# Designing a minibinder against an archaeal HEPN domain-containing protein

The target is a HEPN domain-containing protein from Archaea.

Target sequence: MSEAKNKVRWCLNKAEKEKSQGGKHRGLIKTMPDKVLARQHLDKAEHNLTVFLANKKMGFYDWTISMAFYVMYHCCLAILAKQGYESRNQECTLALIGHFIEEKQLDEDFKRYLEAFQSNVKKEEEQILPMREKYQYTPVTEIDRQKVEELQTICQDILKDTKGILQD

Starting binder sequence: MSEEQRRLARRARELADRMQEVLENADGEMDAEEVEEFEAALDEFTPVMAQFRAIMDSPEDRRVFADLYVRIILLYRRFMRIPLNQ

Predicted starting complex, target first:
């Protein structure tokens, strides 16, 4: 609870400092609510679900985790844009979403989405290191299909929830 | 590699090169047109790789496939981390 709020403050200060130094920021900025930007992010999330489904259909399972992450991440950015925030830092985005959940501005169901983000990031990093060697011997990774189906369900759920938020 | 395998590999490399160029030209941010260019190349890359996989049959073919597949995964990760231009 206070951890998320402290991280958000750090992210806001980070962006302010970086802008005062004349560079592009990699933090969090409070802006005017931006319905157009929010819709653009939602459209990108929907496009990435399409990419996820195409790769699943064609048997390219290994990077469906990355596609699911990008679907979820753009939903988060859409919510931030609607609330008047711009984030250029993944940690800051997740911290602000966590803060919204603590303040009851977002449904508790979003905790499940945040947990999926953390799980996906760790597993994706572990998968890359052996990947080139693996594909020289086995052209298709036999990933747990149950996990791919779970990721698809999570992506569809967050998209549905985000669409509802943007239309209120 | 057969002529068709070489053609598919060349197309996949061209698409990956296009995606990489978009990321390198993005000055820490991507505008809507850059995002669309990346996504269009990615949308074509997937079926090209599927076609290549369907006809590969040698250790060299598998090496080419693996190199391209790892390359697209790394390109996509970079794409995910670049902020959208406001």
């Amino acid at each position: 609870m206070s951890e998320a709020k402290n991280k958000v403050r750090w992210c806001l200060n980070k962006a302010e400092k970086e802008k005062s130094q004349g560079g592009k920021h990699r933090g969090l900025i409070k802006t005017m609510p931006d319905k157009v930007l929010a819709r653009q992010h939602l459209d990108k999330a929907e496009h990435n679900l399409t990419v996820f489904l195409a790769n699943k259909k064609m048997g390219f399972y290994d990077w469906t985790i990355s596609m699911a992450f990008y679907v979820m991440y753009h939903c988060c950015l859409a919510i931030l844009a609607k609330q008047g925030y711009e984030s250029r830092n993944q940690e800051c985005t997740l911290a602000l979403i966590g803060h919204f959940i603590e303040e009851k501005q977002l449904d508790e169901d979003f905790k499940r989405y945040l947990e999926a983000f953390q799980s996906n990031v760790k597993k994706e990093e572990e998968q890359i290191l052996p990947m080139r060697e693996k594909y020289q011997y086995t052209p298709v990774t036999e990933i747990d299909r149950q996990k791919v189906e779970e990721l698809q369900t999570i992506c569809q759920d967050i998209l549905k929830d985000t669409k509802g938020i943007l239309q209120d | 590699m057969s002529e068709e395998q070489r053609r598919l590999a060349r197309r996949a490399r061209e698409l990956a090169d296009r995606m990489q160029e978009v990321l390198e030209n993005a000055d820490g941010e991507m505008d809507a047109e850059e995002v669309e260019e990346f996504e269009a190349a990615l949308d074509e890359f997937t079926p090209v790789m599927a076609q290549f996989r369907a006809i590969m049959d040698s250790p060299e073919d598998r090496r080419v496939f693996a190199d391209l597949y790892v390359r697209i995964i790394l390109l996509y990760r970079r794409f995910m981390r670049i902020p959208l231009n406001q």

Every structure and binding effect described here is a computational prediction; none has been measured in a laboratory.

## 1. Arg62→Tyr / Tyr76→Phe / Asn85→Arg

This design changes two residues on the binder's third helix and one in its C-terminal loop. Arg62 reaches the backbone of the target's Gln136 with a side-chain hydrogen bond. Tyr76 hydrogen-bonds to the target's Asn48 and lies against Trp63, Ser66, Met67 and Tyr70. Asn85 has no steady partner.

The combination is a poorer predicted binder than the starting sequence, which remains the parent sequence. The model gives no trustworthy placement for the new side chains, so the contacts cannot say which swap is responsible.

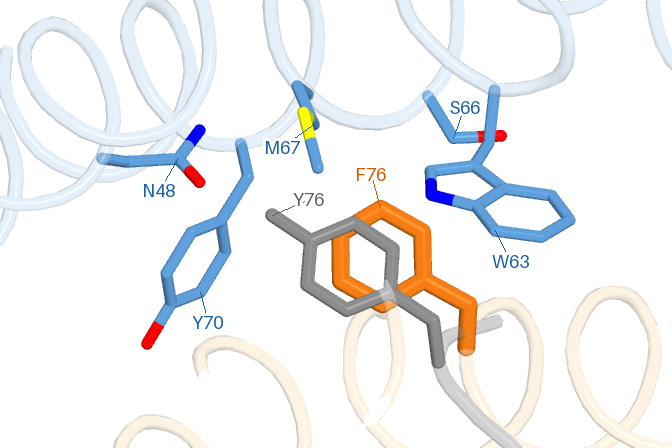
Close-up of Tyr76→Phe with target residues Asn48, Trp63, Ser66, Met67 and Tyr70; the old side chain is gray, the new one orange and the target blue. Throughout, dashed lines are the polar contacts of just the one model drawn; the text goes by what most predictions agree on, which may be fewer bonds.

## 2. Gln5→Ala / Glu39→Thr / Met80→Asn

Gln5, on the first helix, has no steady contact with the target. Glu39, on the second, rests against the target's His47. Met80, near the end of the third, lies on Ser66, Phe69 and Tyr70.

Predicted binding is greatly improved, and this design becomes the parent sequence. Asn80 hydrogen-bonds to the target's Asn48 and His74, adds a bond from its own backbone to His74, and still touches Tyr70. Thr39 keeps His47, and Ala5 remains without a partner. Nearby, binder Arg81 now engages Tyr70. A likely contributor is the polar Asn80, which can pair with polar target groups where methionine could not, though the swaps were not separated.

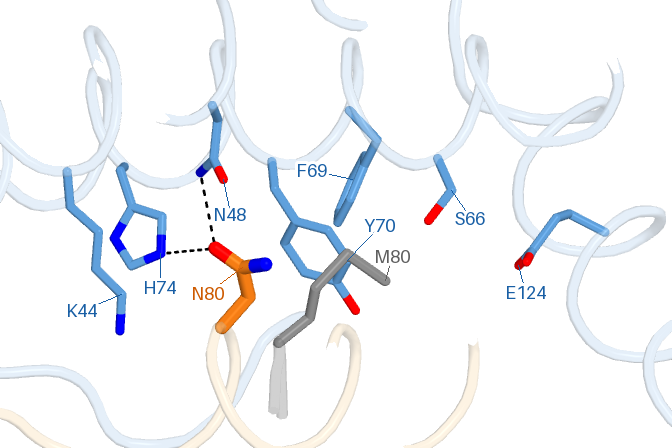
Close-up of Met80→Asn with target residues Asn48, Tyr70 and His74 among those drawn.

## 3. Val70→Ile / Tyr76→Met / Arg77→Leu

All three positions are on the third helix. Val70 sits against the target's Met131 and Arg132. Tyr76 bonds to Asn48 and covers Trp63, Met67 and Tyr70. Arg77 lies along Ile128.

The trio is predicted to be strongly damaging, so the parent sequence is unchanged. Ile70 touches more of the target than valine did, adding Ile128 and Tyr135, and Leu77 keeps Ile128. Met76, however, reaches only Val51 and Met67. The loss of an aromatic ring and its hydroxyl at position 76 may explain much of the drop, but the other swaps could contribute.

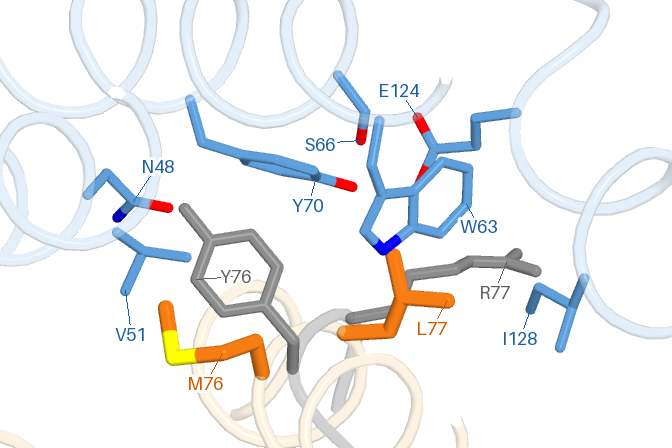
Close-up of Tyr76→Met and Arg77→Leu with target residues Asn48, Trp63, Tyr70 and Ile128 among those drawn.

## 4. Pro47→Leu / Tyr76→Trp / Pro83→Asp

Pro47, on the second helix, rests on the target's Met58. Tyr76 has the same partners as before: Asn48, Trp63, Met67 and Tyr70. Pro83, in the C-terminal loop, comes only marginally close to Arg88.

This version is predicted to bind much more weakly, and the parent sequence stays. Leu47 keeps Met58. Asp83 gains a salt bridge with the target's Lys44 and a hydrogen bond to His74. Trp76 still bonds to Asn48 but no longer touches Trp63. Elsewhere, binder Glu29 loses its salt bridge with Arg88, and Asp43 its hydrogen bond to His47. Tryptophan's extra bulk may be hard to fit at position 76, although the lost polar contacts could matter as much.

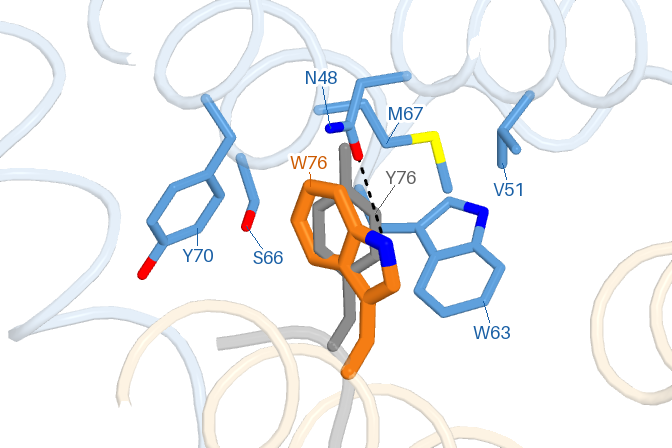
Close-up of Tyr76→Trp with target residues Asn48, Val51, Trp63, Ser66, Met67 and Tyr70.

## 5. Leu42→Phe / Phe65→Ser / Arg77→Val

Leu42, on the second helix, sits on the target's Val51. Phe65, on the third, covers Phe60 and Tyr135, while Arg77 lies on Ile128.

Predicted binding is essentially unchanged, and the parent sequence is kept. Phe42 adds His47 to its contact with Val51. Ser65 is left at the margin of Tyr135, and Val77 touches Glu125 instead of Ile128. Tyr76 also picks up His47. New contacts around His47 may offset the greasy surface lost at position 65, so the even result does not show that each swap is harmless alone.

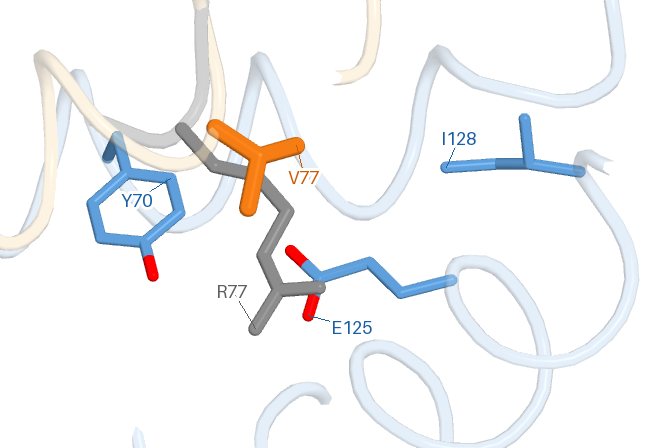
Close-up of Arg77→Val with target residues Tyr70, Glu125 and Ile128.

## 6. Leu74→Ala / Arg77→Gln / Ile82→Leu

Leu74 and Arg77, both on the third helix, lie against the target's Ile128. Ile82, just beyond that helix, is only loosely near Lys44.

The set is predicted to be neutral, and the parent sequence carries on. Ala74 is too short to keep a steady contact, Gln77 trades Ile128 for a hydrogen bond to Glu124, and Leu82 stays as peripheral as isoleucine was. The new polar contact may compensate for the lost greasy ones.

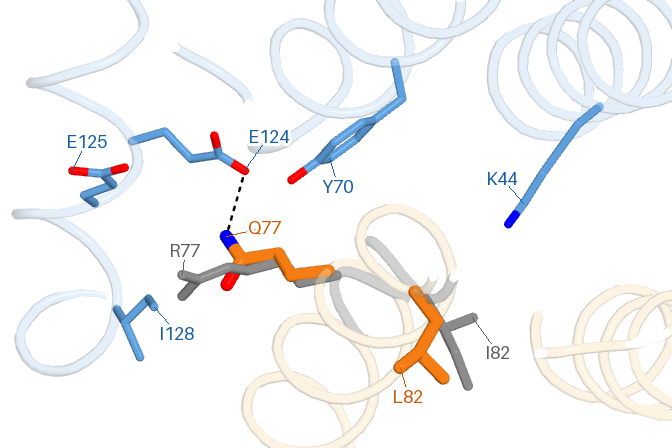
Close-up of Arg77→Gln and Ile82→Leu with target residues Lys44, Glu124, Glu125 and Ile128 among those drawn.

## 7. Tyr69→Leu / Tyr76→Ile / Phe79→Tyr

Here three aromatic positions on the third helix change. Tyr69 lies on the target's Phe60, Trp63 and Tyr135 and hydrogen-bonds to Trp63. Tyr76 bonds to Asn48 and covers Trp63, Met67 and Tyr70. Phe79 rests on Lys44, to which its backbone also hydrogen-bonds.

The result is a far poorer predicted binder, so the parent sequence holds. Tyr79 preserves both interactions with Lys44. Leu69 loses Phe60 and its hydrogen bond, while Ile76 loses Asn48 and Trp63. Replacing two aromatic, hydrogen-bonding side chains with aliphatic ones probably costs both ring contact and polar pairing; the design cannot divide the blame.

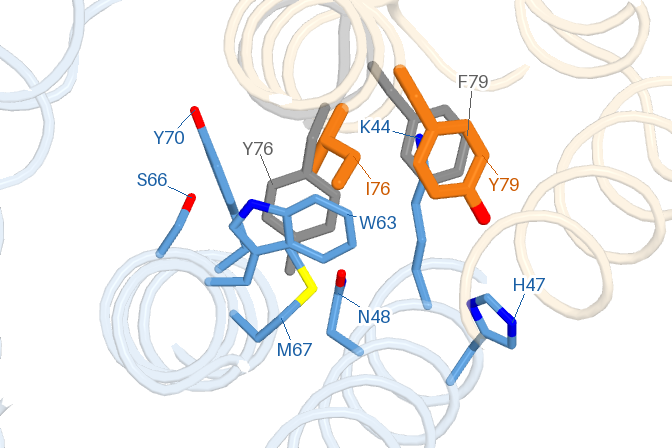
Close-up of Tyr76→Ile and Phe79→Tyr with target residues Lys44, Asn48, Trp63, Met67 and Tyr70 among those drawn.

## 8. Thr46→Ile / Pro47→Met / Tyr76→Phe

Thr46 and Pro47 are neighbors on the second helix; the first touches the target's Asn55 and Phe60, the second Met58. Tyr76 keeps its bond to Asn48 and its contacts with Trp63, Met67 and Tyr70.

This design is predicted to be deleterious, and the parent sequence remains in place. Ile46 shifts to Val51 and Met58, and Met47 finds no steady partner. Phe76 gives up the hydrogen bond and Trp63 but gains Val51. The weakened hold on Phe60 by the second helix is one plausible cause, alongside the change at position 76.

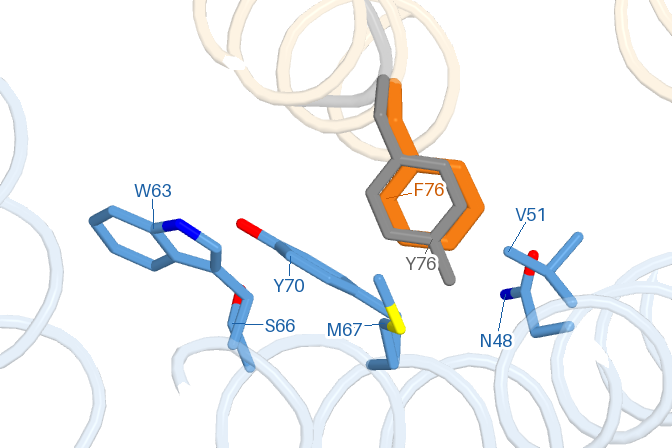
Close-up of Tyr76→Phe with target residues Asn48, Val51, Trp63, Ser66, Met67 and Tyr70.

## 9. Tyr76→Phe / Arg81→Asp / Asn85→Arg

Tyr76 again starts with Asn48, Trp63, Met67 and Tyr70. Arg81, at the end of the third helix, bonds to and rests on the target's Tyr70 and forms a salt bridge with Glu125. Asn85, in the loop, is only marginally near Gln40.

The combination is a better predicted binder and becomes the parent sequence. Phe76 loses the hydrogen bond to Asn48 but still touches that residue, keeps Trp63, Met67 and Tyr70, and adds Val51. Asp81 gives up the salt bridge, retains Tyr70 and gains a hydrogen bond to Gln90. Arg85 has no steady contact. A nonpolar ring may suit the mostly greasy surroundings of position 76, but its share of the gain is not isolated from that of Asp81.

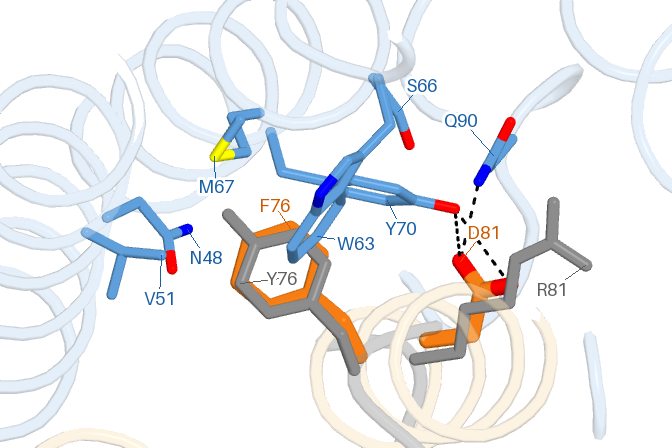
Close-up of Tyr76→Phe and Arg81→Asp with target residues Asn48, Val51, Trp63, Tyr70 and Gln90 among those drawn.

## 10. Arg63→Ser / Val70→Ile / Pro83→Glu

Arg63, on the third helix, is at the margin of the target's Gln136. Val70 lies on Arg132, and Pro83 on Arg88.

These swaps are predicted to bind more weakly together, leaving the parent sequence as it was. Ser63 stays marginal and Ile70 keeps Arg132. Glu83 forms a salt bridge with Arg88, but Glu29 loses its own salt bridge with that arginine. Glu83 also sits near the target's Glu86, so repulsion between like charges may offset some of the new attraction.

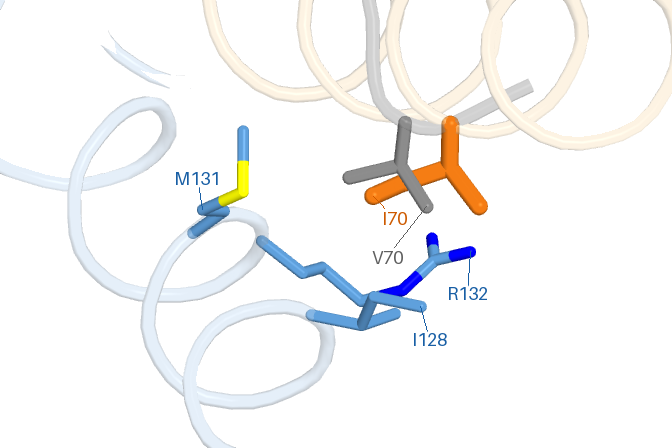
Close-up of Val70→Ile with target residues Ile128, Met131 and Arg132.

## 11. Glu29→Gln / Pro47→Gly / Ala50→Phe

Glu29, in the loop before the second helix, pairs with the target's Arg88. On that helix, Pro47 rests on Met58 and Ala50 on Met58 and Phe60.

Together they are predicted to be severely damaging, and the parent sequence is retained. Gln29 has no steady partner, Gly47 hardly reaches Met58, and Phe50 touches the same residues as alanine. Binder Arg53 loses its side-chain bonds to the backbone of Met58 and Gly59, though it gains a salt bridge with Asp62. Neutral glutamine cannot replace glutamate's charge pairing, which may explain part of the loss.

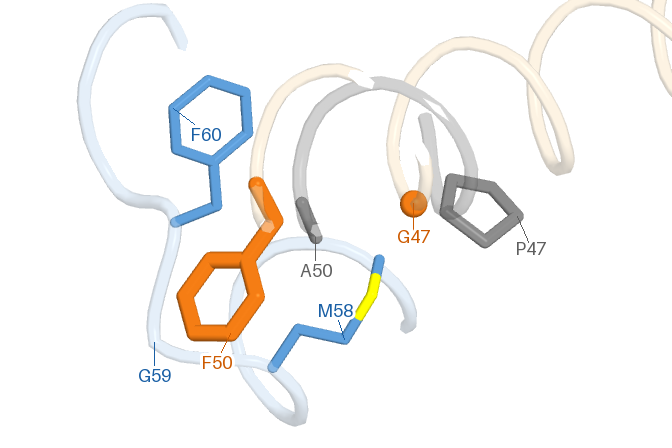
Close-up of Pro47→Gly and Ala50→Phe with target residues Met58, Gly59 and Phe60.

## 12. Pro47→Ser / Arg53→Tyr / Tyr69→Phe

Pro47 rests on the target's Met58. Arg53, further along the second helix, bonds through its side chain to the backbone of Met58 and Gly59 and lies on Phe60. Tyr69, on the third helix, touches Phe60, Asp62, Trp63, Met131 and Tyr135.

Predicted binding is reduced, so the parent sequence goes forward unchanged. Ser47 has no steady contact. Tyr53 keeps Phe60 but not the backbone bonds, and Phe69 keeps only Phe60 and Trp63. The lost polar bonds at position 53 may weigh on the result, as may the smaller contact at position 69.

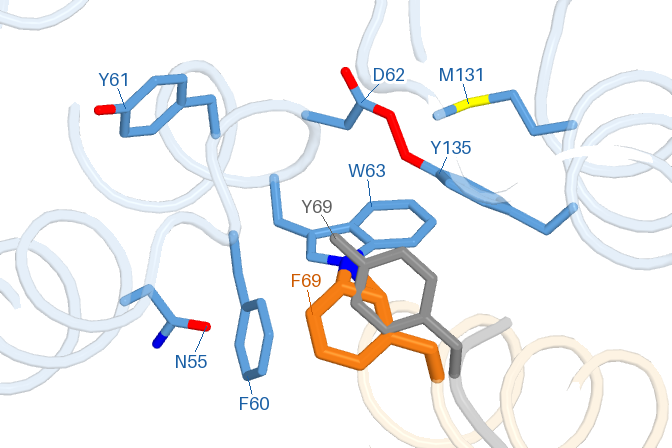
Close-up of Tyr69→Phe with target residues Phe60, Asp62, Trp63, Met131 and Tyr135 among those drawn.

## 13. Asp43→Glu / Tyr69→Gln / Phe76→Trp

Asp43, on the second helix, hydrogen-bonds to the target's His47. Tyr69 has the broad contacts just described, and Phe76 covers Asn48, Val51, Trp63, Met67 and Tyr70.

This is a much poorer predicted binder, and the parent sequence survives. Glu43 loses His47 and comes only marginally near Thr50. Gln69 retains Trp63 and Tyr135. Trp76 gains a hydrogen bond to Asn48 but loses Val51 and Trp63. The likeliest common thread is lost aromatic and greasy contact, with the longer acid at position 43 another possible cost.

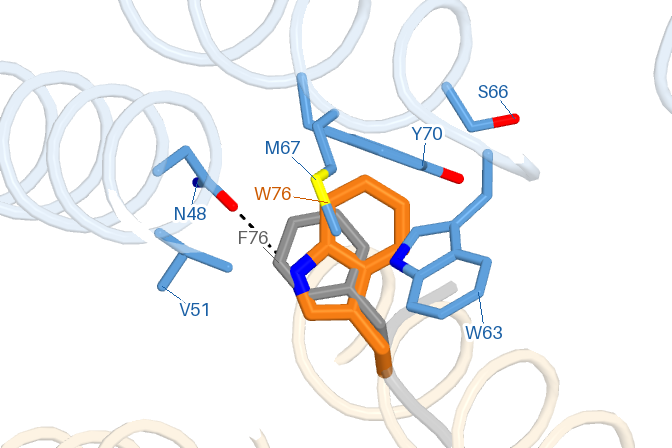
Close-up of Phe76→Trp with target residues Asn48, Val51, Trp63, Ser66, Met67 and Tyr70.

## 14. Asp43→Met / Asp67→Glu / Leu84→Thr

Asp43 bonds to the target's His47. Asp67, on the third helix, forms a salt bridge with Arg132. Leu84, in the C-terminal loop, covers Leu37, Gln40 and His41.

The set is predicted to be highly deleterious; the parent sequence is not replaced. Met43 moves onto Thr50, Val51 and Ala54. Glu67 has the same charge as aspartate but finds no steady partner, and Thr84 exchanges its former contacts for a hydrogen bond to Lys44. Lost polar pairing with His47 and Arg132 is a reasonable explanation, though Leu84's missing contacts may also count.

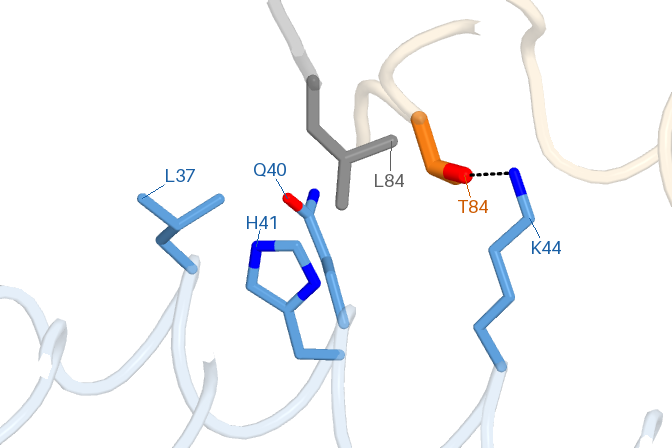
Close-up of Leu84→Thr with target residues Leu37, Gln40, His41 and Lys44.

## 15. Asp27→Glu / Phe76→Leu / Phe79→Ile

Asp27, in the loop before the second helix, is marginally near the target's Lys24. Phe76 covers Asn48, Val51, Trp63, Met67 and Tyr70, while Phe79 lies on Lys44 and bonds to it through its backbone.

Predicted binding falls sharply, and the parent sequence stands. The model offers no reliable placement for the new side chains, so the contacts do not explain the drop. Loss of two aromatic rings is a possible cause, but only an inference.

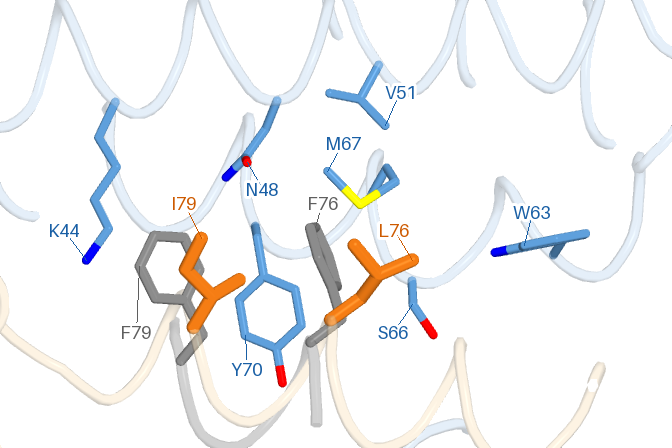
Close-up of Phe76→Leu and Phe79→Ile with target residues Lys44, Val51, Trp63, Met67 and Tyr70 among those drawn.

## The final design and what this target wants

The overall best is the design from section 9, predicted to bind far more tightly than the starting sequence. It carries Ala5, Thr39, Phe76, Asn80, Asp81 and Arg85.

Final binder sequence: MSEEARRLARRARELADRMQEVLENADGEMDAEEVEEFTAALDEFTPVMAQFRAIMDSPEDRRVFADLYVRIILLFRRFNDIPLRQ

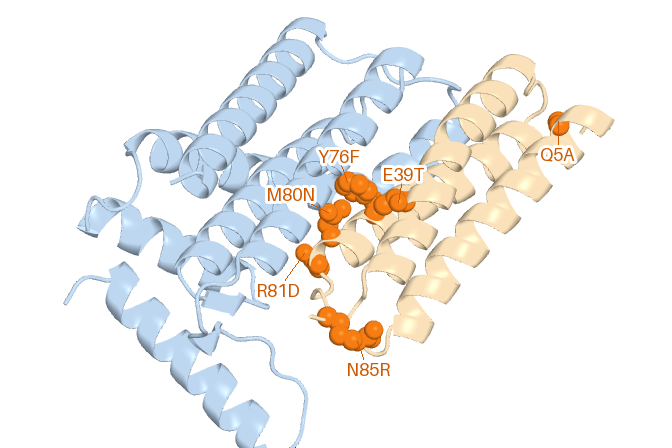
The whole final complex, with the target pale blue, the binder pale orange and the side chains that differ from the start shown as orange spheres.

The predictions favor an aromatic third helix against the target's Phe60, Trp63, Met67 and Tyr70. At position 76, tyrosine and phenylalanine both appear in parent sequences, while every design with tryptophan, methionine, isoleucine or leucine there falls well behind. Phenylalanine's outcome depends on its companions. Tyrosine is the choice to keep at 69, since leucine, phenylalanine and glutamine appear only in weaker designs.

At the end of that helix, asparagine at 80 suits Asn48 and His74, and aspartate at 81 suits Tyr70 and Gln90; both arrived in improved combinations, so their separate value is unproven. Acids at 29, 43 and 67 face Arg88, His47 and Arg132. Keeping them, with aspartate rather than glutamate at 43 and 67, is the cautious choice. So is keeping Arg53 and Arg62, whose side chains bond to the target's backbone.

Proline at 47 is also worth retaining: leucine, methionine, glycine and serine all appear in losing company. Position 77 looks more forgiving, with valine and glutamine in neutral designs, though leucine falls in a poor one. What to avoid, on this evidence, is giving up aromatic contact at 69 or 76, or assuming that a new charge pair guarantees a gain: acids at 83 form salt bridges, yet both designs carrying them are predicted to bind more weakly.